Mutations in a nanobody directed against a DUF5678 domain-containing protein

The target is a DUF5678 domain-containing protein from Methanosarcinales.

Target sequence: MKDAMEYFRTHLMDMVTEYEGEYVAIIEDDIIAHGIDAKKVYNEAKTKFPKMVVFLGQVPRKEAMIL

Starting nanobody, numbered sequentially along the chain: EVQLVESGGGLVQAGGSLRLFCAASGFTVDDYGFAWLRQAPGKRREWVATITLKGKTTYADSVKDRFTISRDNAKNTVSLQMNSLKPEDTAIYFCARFDDSDDTDEDNNRLYWGQGTQVTVSS

Predicted starting complex, target first:
Amino acid sequence: MKDAMEYFRTHLMDMVTEYEGEYVAIIEDDIIAHGIDAKKVYNEAKTKFPKMVVFLGQVPRKEAMIL
Amino acid sequence: EVQLVESGGGLVQAGGSLRLFCAASGFTVDDYGFAWLRQAPGKRREWVATITLKGKTTYADSVKDRFTISRDNAKNTVSLQMNSLKPEDTAIYFCARFDDSDDTDEDNNRLYWGQGTQVTVSS
């Protein structure tokens, strides 16, 4: 089981409230970086925690989830 | 059992200094990377500094040149020296352990957190 992917999936509604349309970088159940530029978010995560495996997901906009 | 306990927090006047400690038990600090993060009231937890297994340090722009992360293998602690403190440095400070070895597998890809220590900087 991929803990970070499961965390992303199960907390998606909370993330839409805070991170709508942004990318989030997750290790297990910790969001360690976020932003509108996927590459920048990934690089920030790798700066903070080198060599760690990072899940990168895009938080949908509310209209894309509902519609 | 892996345990991290932060200490050294307190109330300090702006411009002052404070040294935080992260005491490790159940493992040795020289085998891992460490980070300090902080969380101010009503805000998200924010990364402050990282020290890698091999001793490379990196810092958030907001604390660069004022904070120094270091490791004491003899005492099995990681510390954060905070100088020139500002009111915006007020937060609960957490240390985190991560595995930055070249042989990390999926089972070692997690963060271990302490419970945090409060730092309050008055103006």

All structures and binding effects described here are computed rather than measured.

1. The first design mutates the nanobody's Thr50 to Glu and Asp100 to Trp, and is a heavy loser in predicted binding against the starting baseline. Thr50, in CDR2, hydrogen-bonds to the backbone of target Lys48, while Asp100, in CDR3, only grazes target Pro50 and Lys51. The mutant cannot be placed reliably on the target. Losing the threonine hydroxyl may be responsible, but so may the bulk of tryptophan.

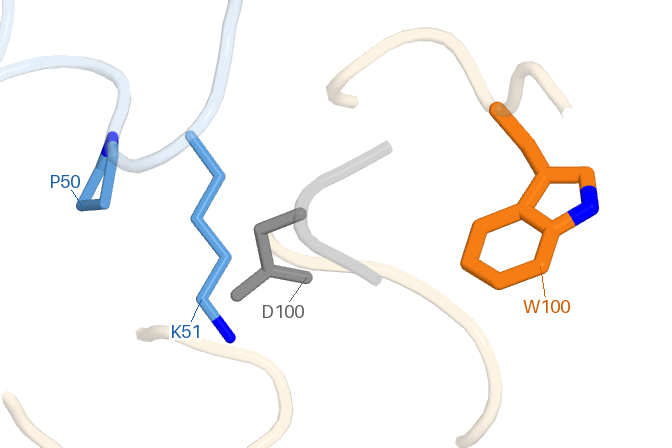
Asp100 to Trp is overlaid on the baseline pose, with the old side chain gray, the new one orange and target Pro50 and Lys51 blue. Each close-up shows one of several predicted models, with close polar atoms joined by dashes; the text follows the consensus of the predictions, so the two can differ.

2. The design with Ala35 to Val and Leu111 to Phe is predicted to bind less strongly. In CDR1, Val35 rests against target Phe49 as alanine does. In CDR3, Leu111 contacts target Ile27, Asp30 and Phe49, and phenylalanine exchanges Asp30 for Met52 while adding a backbone hydrogen bond to Glu28. Despite some gains elsewhere, the hydrogen bonds from nanobody Arg44 and Thr50 to target Tyr19 and Lys48 disappear, suggesting that the added bulk disturbs the surrounding fit.

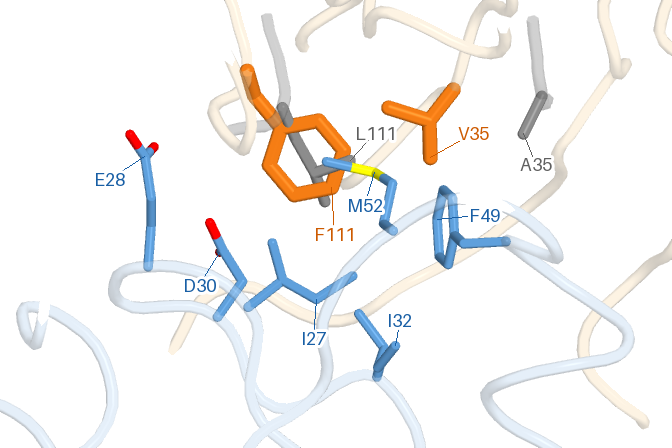
Leu111 to Phe and Ala35 to Val are shown with target Ile27, Glu28, Asp30, Phe49 and Met52.

3. With Phe98 to Leu, Asp102 to Leu and Asn109 to Asp, all in CDR3, affinity is expected to fall sharply. In the baseline, Phe98 lies against target Phe49, Pro50 and Met52, and Asp102 forms a salt bridge with target Lys51. Asn109 contacts target Met52 and Val53, hydrogen-bonding to the latter's backbone. No dependable complex emerges, and the effects of removing an aromatic ring, removing one charge and adding another cannot be separated.

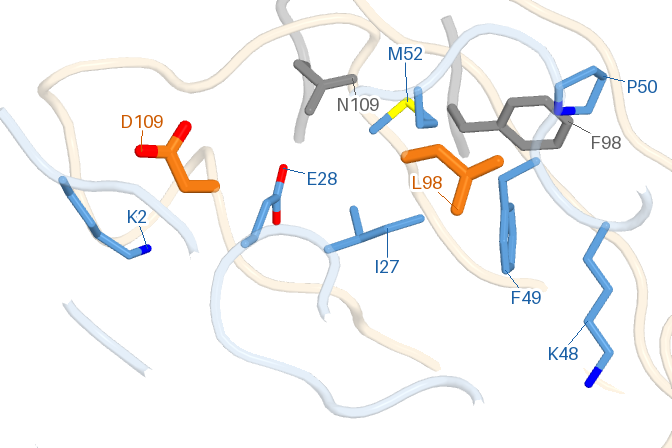
Phe98 to Leu and Asn109 to Asp are shown with target Phe49, Pro50 and Met52.

4. For Thr50 to Tyr, Asp100 to Ser and Asn109 to Leu, the computed verdict is strongly detrimental. Thr50 and Asn109 both hydrogen-bond to the target backbone in the baseline. Leucine has no polar side-chain group, and tyrosine holds its hydroxyl much farther out than threonine, so both bonds are plausibly lost, although the mutant's placement is too uncertain to show this.

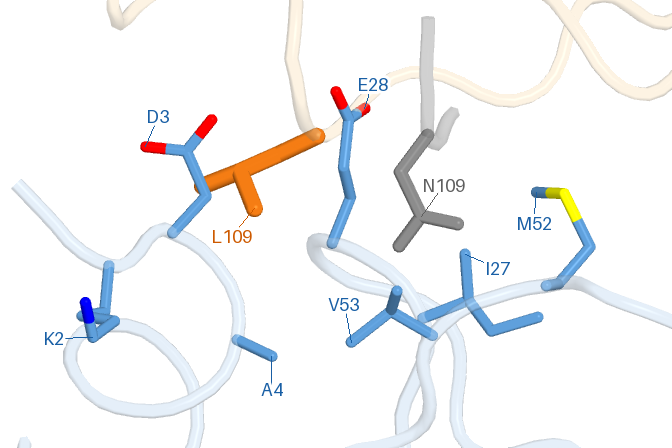
Asn109 to Leu is overlaid on the baseline pose, with target Lys2, Ile27, Met52 and Val53.

5. Modelled binding of the Arg110 to His and Leu111 to Met design is roughly at parity with the baseline, which is retained. In CDR3, the salt bridge from Arg110 to target Glu28 gives way to a hydrogen bond and packing from histidine. Met111 keeps target Ile27 and Phe49, trades Asp30 for Met52, and gains a backbone hydrogen bond to Glu28. A flexible hydrophobic chain seems acceptable here, although the two mutations could offset each other.

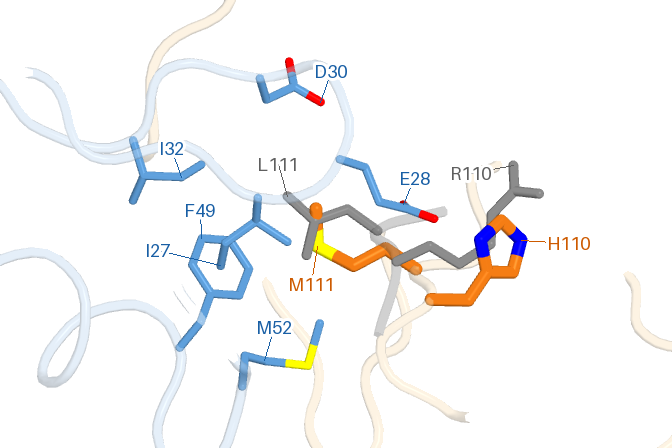
Leu111 to Met and Arg110 to His are shown with target Ile27, Glu28, Phe49 and Met52.

6. Asp102 to Tyr with Asn109 to Met counts as a losing combination for predicted binding. Tyr102 still lies against target Lys51 but cannot pair with its charge. Met109 keeps contact with target Val53 while giving up both the hydrogen bond to its backbone and the contact with Met52. Packing alone appears to be a poor substitute for these polar interactions.

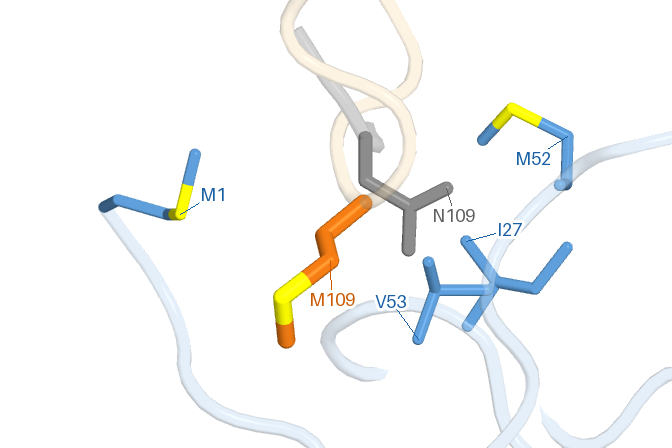
Asn109 to Met is shown with target Met1, Ile27, Met52 and Val53.

7. The design carrying Thr50 to Asp, Asp100 to Tyr and Arg110 to Trp is predicted to bind far less strongly. Its binding mode is unresolved, so any explanation rests on the baseline. Tryptophan cannot reproduce the salt bridge to target Glu28, and aspartate replaces the hydroxyl beside the backbone of target Lys48 with a charge that may be costly to bury. Tyrosine also adds bulk near target Pro50 and Lys51.

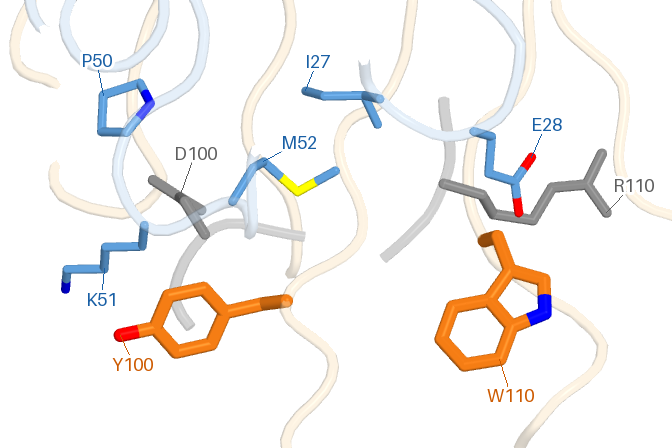
Arg110 to Trp and Asp100 to Tyr are overlaid on the baseline pose, with target Glu28, Pro50 and Lys51.

8. On mutation of Thr58 to Tyr, Phe98 to Ile and Ser101 to Gln, expected affinity decreases greatly. Thr58 in CDR2 and Ser101 in CDR3 merely brush target Thr47 and Lys51, respectively, whereas Phe98 is well engaged. No trustworthy arrangement is found for the mutant. One possibility is that branched isoleucine cannot cover target Phe49, Pro50 and Met52 as a flat ring does.

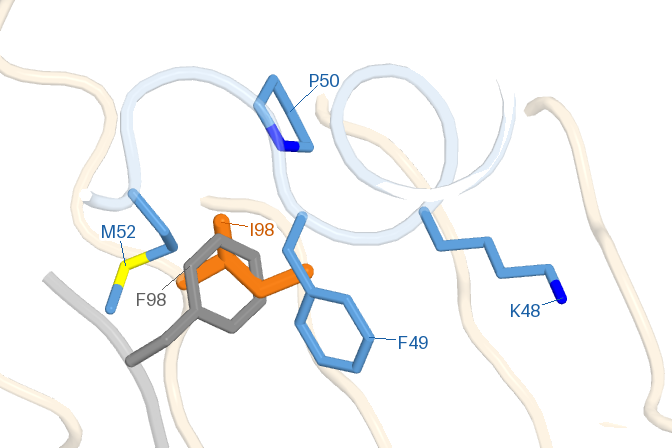
Phe98 to Ile is shown with target Lys48, Phe49, Pro50 and Met52.

9. The prediction for Thr52 to Leu, Leu53 to Ser and Phe98 to Leu is that they are together highly detrimental. In CDR2, Thr52 has only glancing contact with target Pro50, and Leu53 has no consistent partner. The mutant again lacks a credible bound structure. Since an aliphatic residue at nanobody position 98 keeps faring poorly with different accompanying mutations, the missing ring is a reasonable suspect.

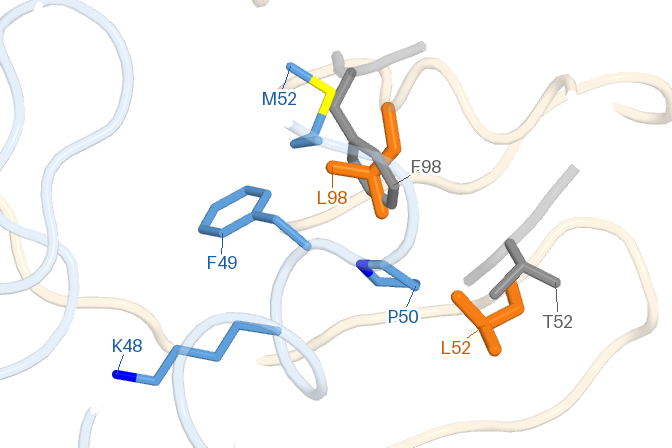
Phe98 to Leu and Thr52 to Leu are shown with target Phe49, Pro50 and Met52.

10. For Asp100 to Tyr and Asp102 to Ile, computed binding shows a large loss relative to the baseline. Both aspartates lie near target Lys51, and Asp102 forms a salt bridge with it. The new contacts cannot be assigned, but two uncharged, largely hydrophobic replacements would deprive the lysine of its complementary negative charge.

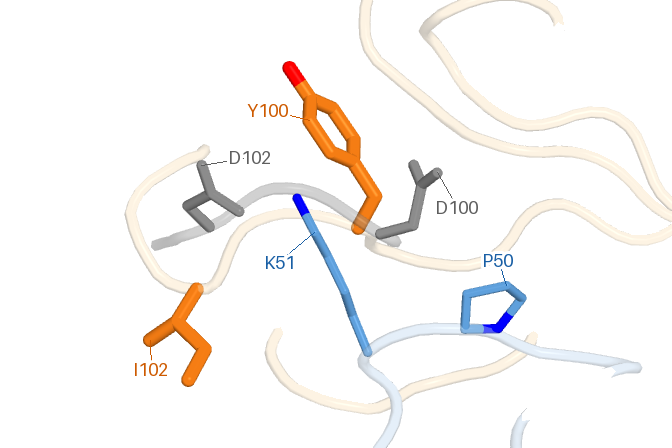
Asp100 to Tyr and Asp102 to Ile are shown with target Pro50 and Lys51.

11. Asp99 to Glu with Leu111 to Val can be called a loser for modelled binding. CDR3 position 99 scarcely reaches target Met52 with either acid. Val111 makes a backbone hydrogen bond to target Glu28 but loses leucine's packing against Ile27, Asp30 and Phe49, which suggests that valine is too short. A salt bridge from framework Arg45 to target Asp30 appears, as in designs 2, 5 and 6, none of which improves on the baseline.

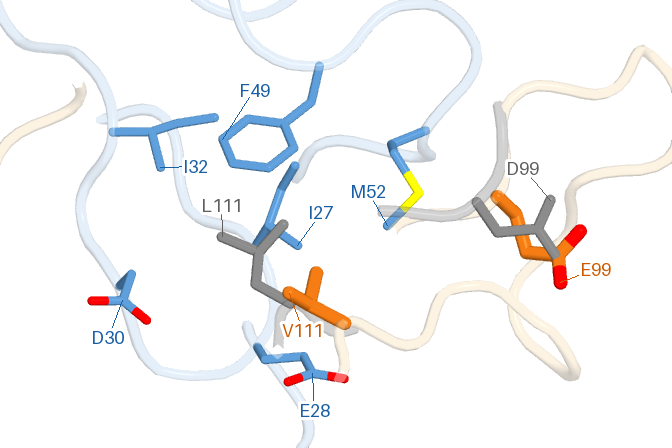
Leu111 to Val and Asp99 to Glu are shown with target Ile27, Glu28, Asp30, Phe49 and Met52.

12. The Thr58 to Lys, Phe98 to Leu and Asp105 to Pro design is expected to bind much less strongly. Thr58 is peripheral, and Asp105 in CDR3 makes no stable contact with the target, though proline could restrict the loop's shape. With no reliable complex to inspect, the simplest inference is again the loss of the ring facing target Phe49, Pro50 and Met52.

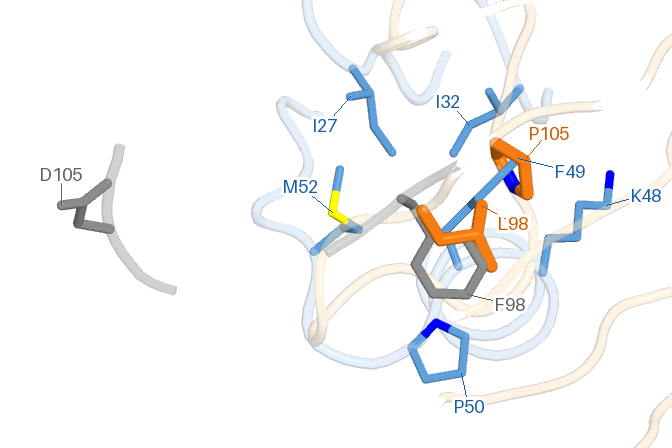
Phe98 to Leu and Asp105 to Pro are overlaid on the baseline pose, with target Phe49, Pro50 and Met52.

13. Given Asp102 to Arg, Asn109 to Phe and Arg110 to Leu, predicted affinity drops steeply. These mutations remove the side chains that pair with target Lys51, bond to the backbone of target Val53 and pair with target Glu28, respectively. Arg102 may also repel the lysine, although the mutant's geometry remains undetermined.

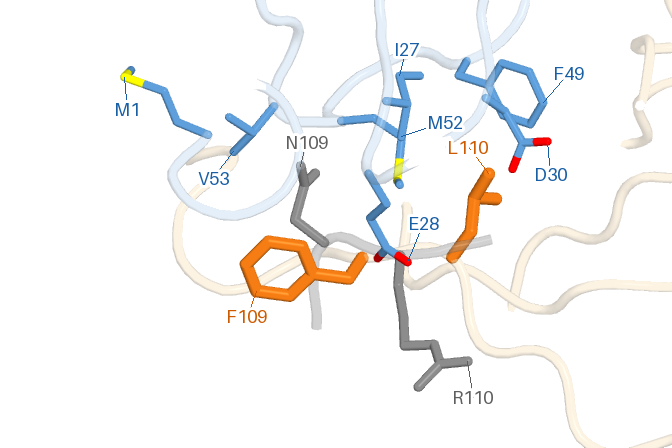
Asn109 to Phe and Arg110 to Leu are shown with target Met1, Glu28, Met52 and Val53.

14. For Asp100 to Gly and Thr104 to Val, the computed verdict is beneficial, and this design becomes the baseline. Thr104 in CDR3 has no persistent target contact, whereas the similarly sized but nonpolar valine settles against target Met52. Gly100 stays marginal, skimming target Pro50, Lys51 and now Met52. The new hydrophobic contact may explain the gain, but glycine's backbone freedom could also contribute.

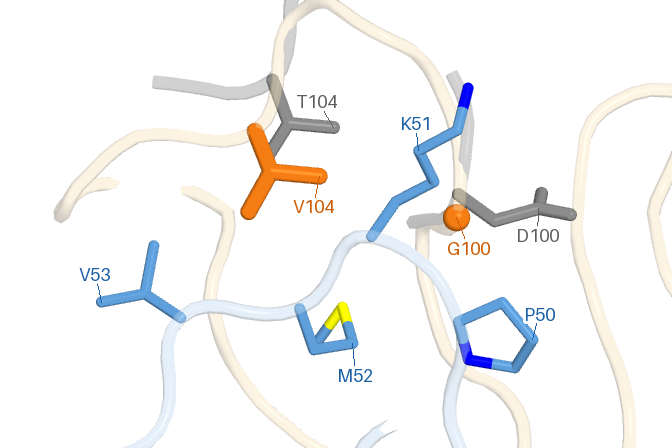
Asp100 to Gly and Thr104 to Val are shown with target Pro50, Lys51, Met52 and Val53.

15. With Thr58 to His, Phe98 to Trp and Gly100 to Asp, predicted binding gains over the baseline, and all three are carried forward alongside Val104. His58 rests on target Thr47, which threonine hardly reaches. Trp98 preserves the packing against target Phe49, Pro50 and Met52 and adds a hydrogen bond to the Pro50 backbone, presumably through the indole NH that phenylalanine lacks. The restored Asp100 now engages target Lys51 through a salt bridge and a backbone hydrogen bond. The nanobody also shifts: framework Leu37 meets target Phe49, framework Arg44 moves from target Tyr19 to Tyr7 and Ile31, and Val104 leaves target Met52. No single mutation can be credited with the improvement.

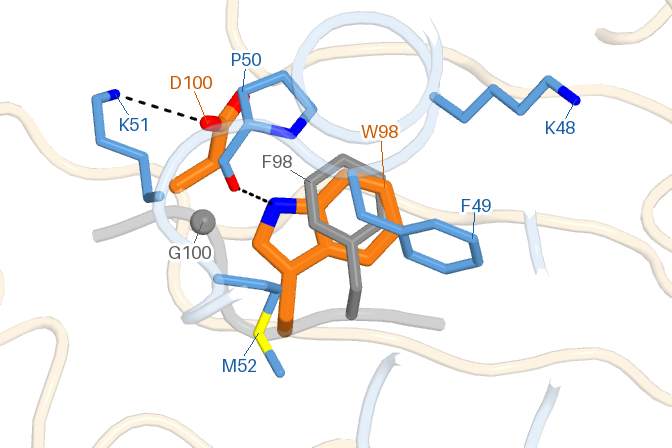
Phe98 to Trp and Gly100 to Asp are shown with target Phe49, Pro50, Lys51 and Met52.

16. Thr50 to Met, Thr52 to Ile and Arg110 to Val together lose by a wide margin in predicted binding. In the current baseline, Thr50 both contacts target Lys48 and hydrogen-bonds to its backbone, Thr52 lightly touches target Pro50, and Arg110 lies against target Met1. The mutant has no well-defined position on the target. Methionine lacks threonine's hydroxyl, which fits the earlier losses involving this position, though the other mutations may share responsibility.

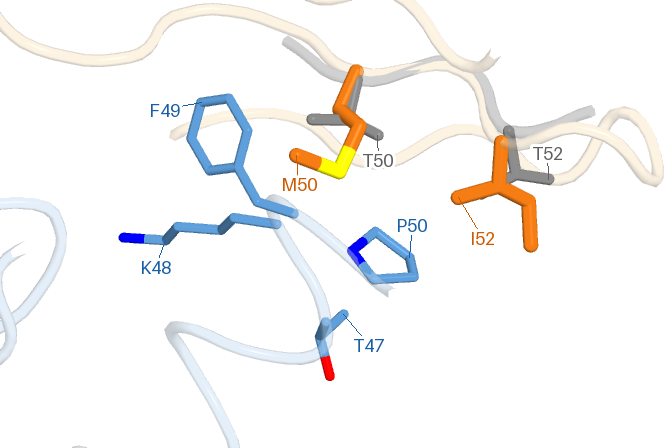
Thr50 to Met and Thr52 to Ile are overlaid on the baseline pose, with target Thr47, Lys48, Phe49 and Pro50.

17. The Trp98 to Phe and Val104 to Glu design is predicted to bind less strongly than the baseline. Phe98 keeps tryptophan's packing partners but loses the hydrogen bond to target Pro50. Val104 now rests on target Lys51 in the baseline, yet glutamate finds no lasting contact despite its complementary charge. Nanobody Asp100 loses both bonds to target Lys51, and Glu106 its salt bridge to target Lys46, while Asn109 regains target Val53. Either mutation might therefore alter how CDR3 sits.

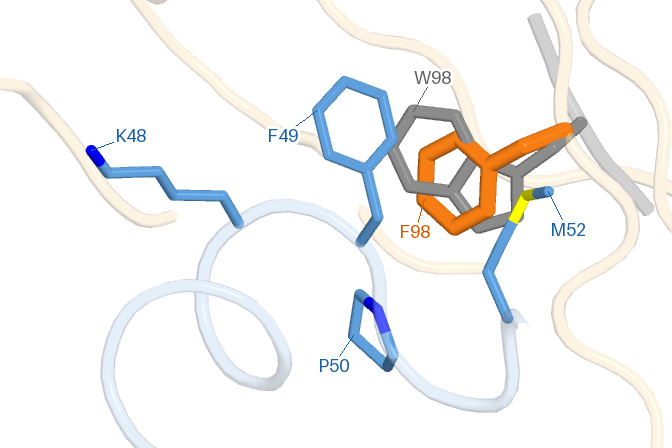
Trp98 to Phe is shown with target Lys48, Phe49, Pro50 and Met52.

Design 15 is the best overall, differing from the start by Thr58 to His, Phe98 to Trp and Thr104 to Val. Its predicted binding is far better than that of the starting nanobody, and its interface is modelled with confidence.

Final sequence: EVQLVESGGGLVQAGGSLRLFCAASGFTVDDYGFAWLRQAPGKRREWVATITLKGKTHYADSVKDRFTISRDNAKNTVSLQMNSLKPEDTAIYFCARWDDSDDVDEDNNRLYWGQGTQVTVSS

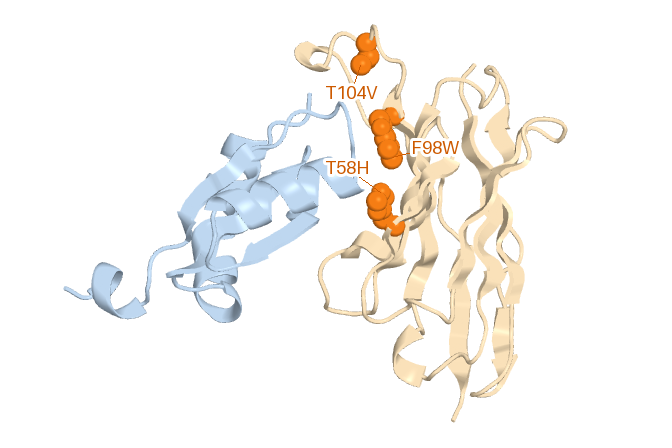
The final complex is shown with the target pale blue, the nanobody pale orange and the side chains that differ from the start as orange spheres.

The predictions favor a binder that covers the target's Phe49, Pro50 and Met52 with hydrophobic side chains while satisfying the neighboring backbone and charges. Nanobody Ala35, Leu37, Trp47, Trp98 and Leu111 surround target Phe49. Position 98 appears to need an aromatic ring, with tryptophan also offering a hydrogen bond, and position 111 suits leucine or methionine. Around this core, the favored designs keep Thr50 and Asn109 for bonds to the target backbone and Asp102 for target Lys51, which Asp100 also engages in the best design. His58 and Val104 add packing, while Arg44, Arg45 and Glu106, never varied, pair with target Glu18, Asp30 and Lys46, respectively.

Because every design combines mutations, these preferences remain inferences. The predictions disfavor aliphatic residues at nanobody position 98, bulky aromatics at 100, hydrophobic replacements at 110, valine at 111, and enlarging 35 and 111 together. They also disfavor replacing Thr50, Asp102 or Asn109, whose short polar side chains are present in every design that matches or improves on its baseline.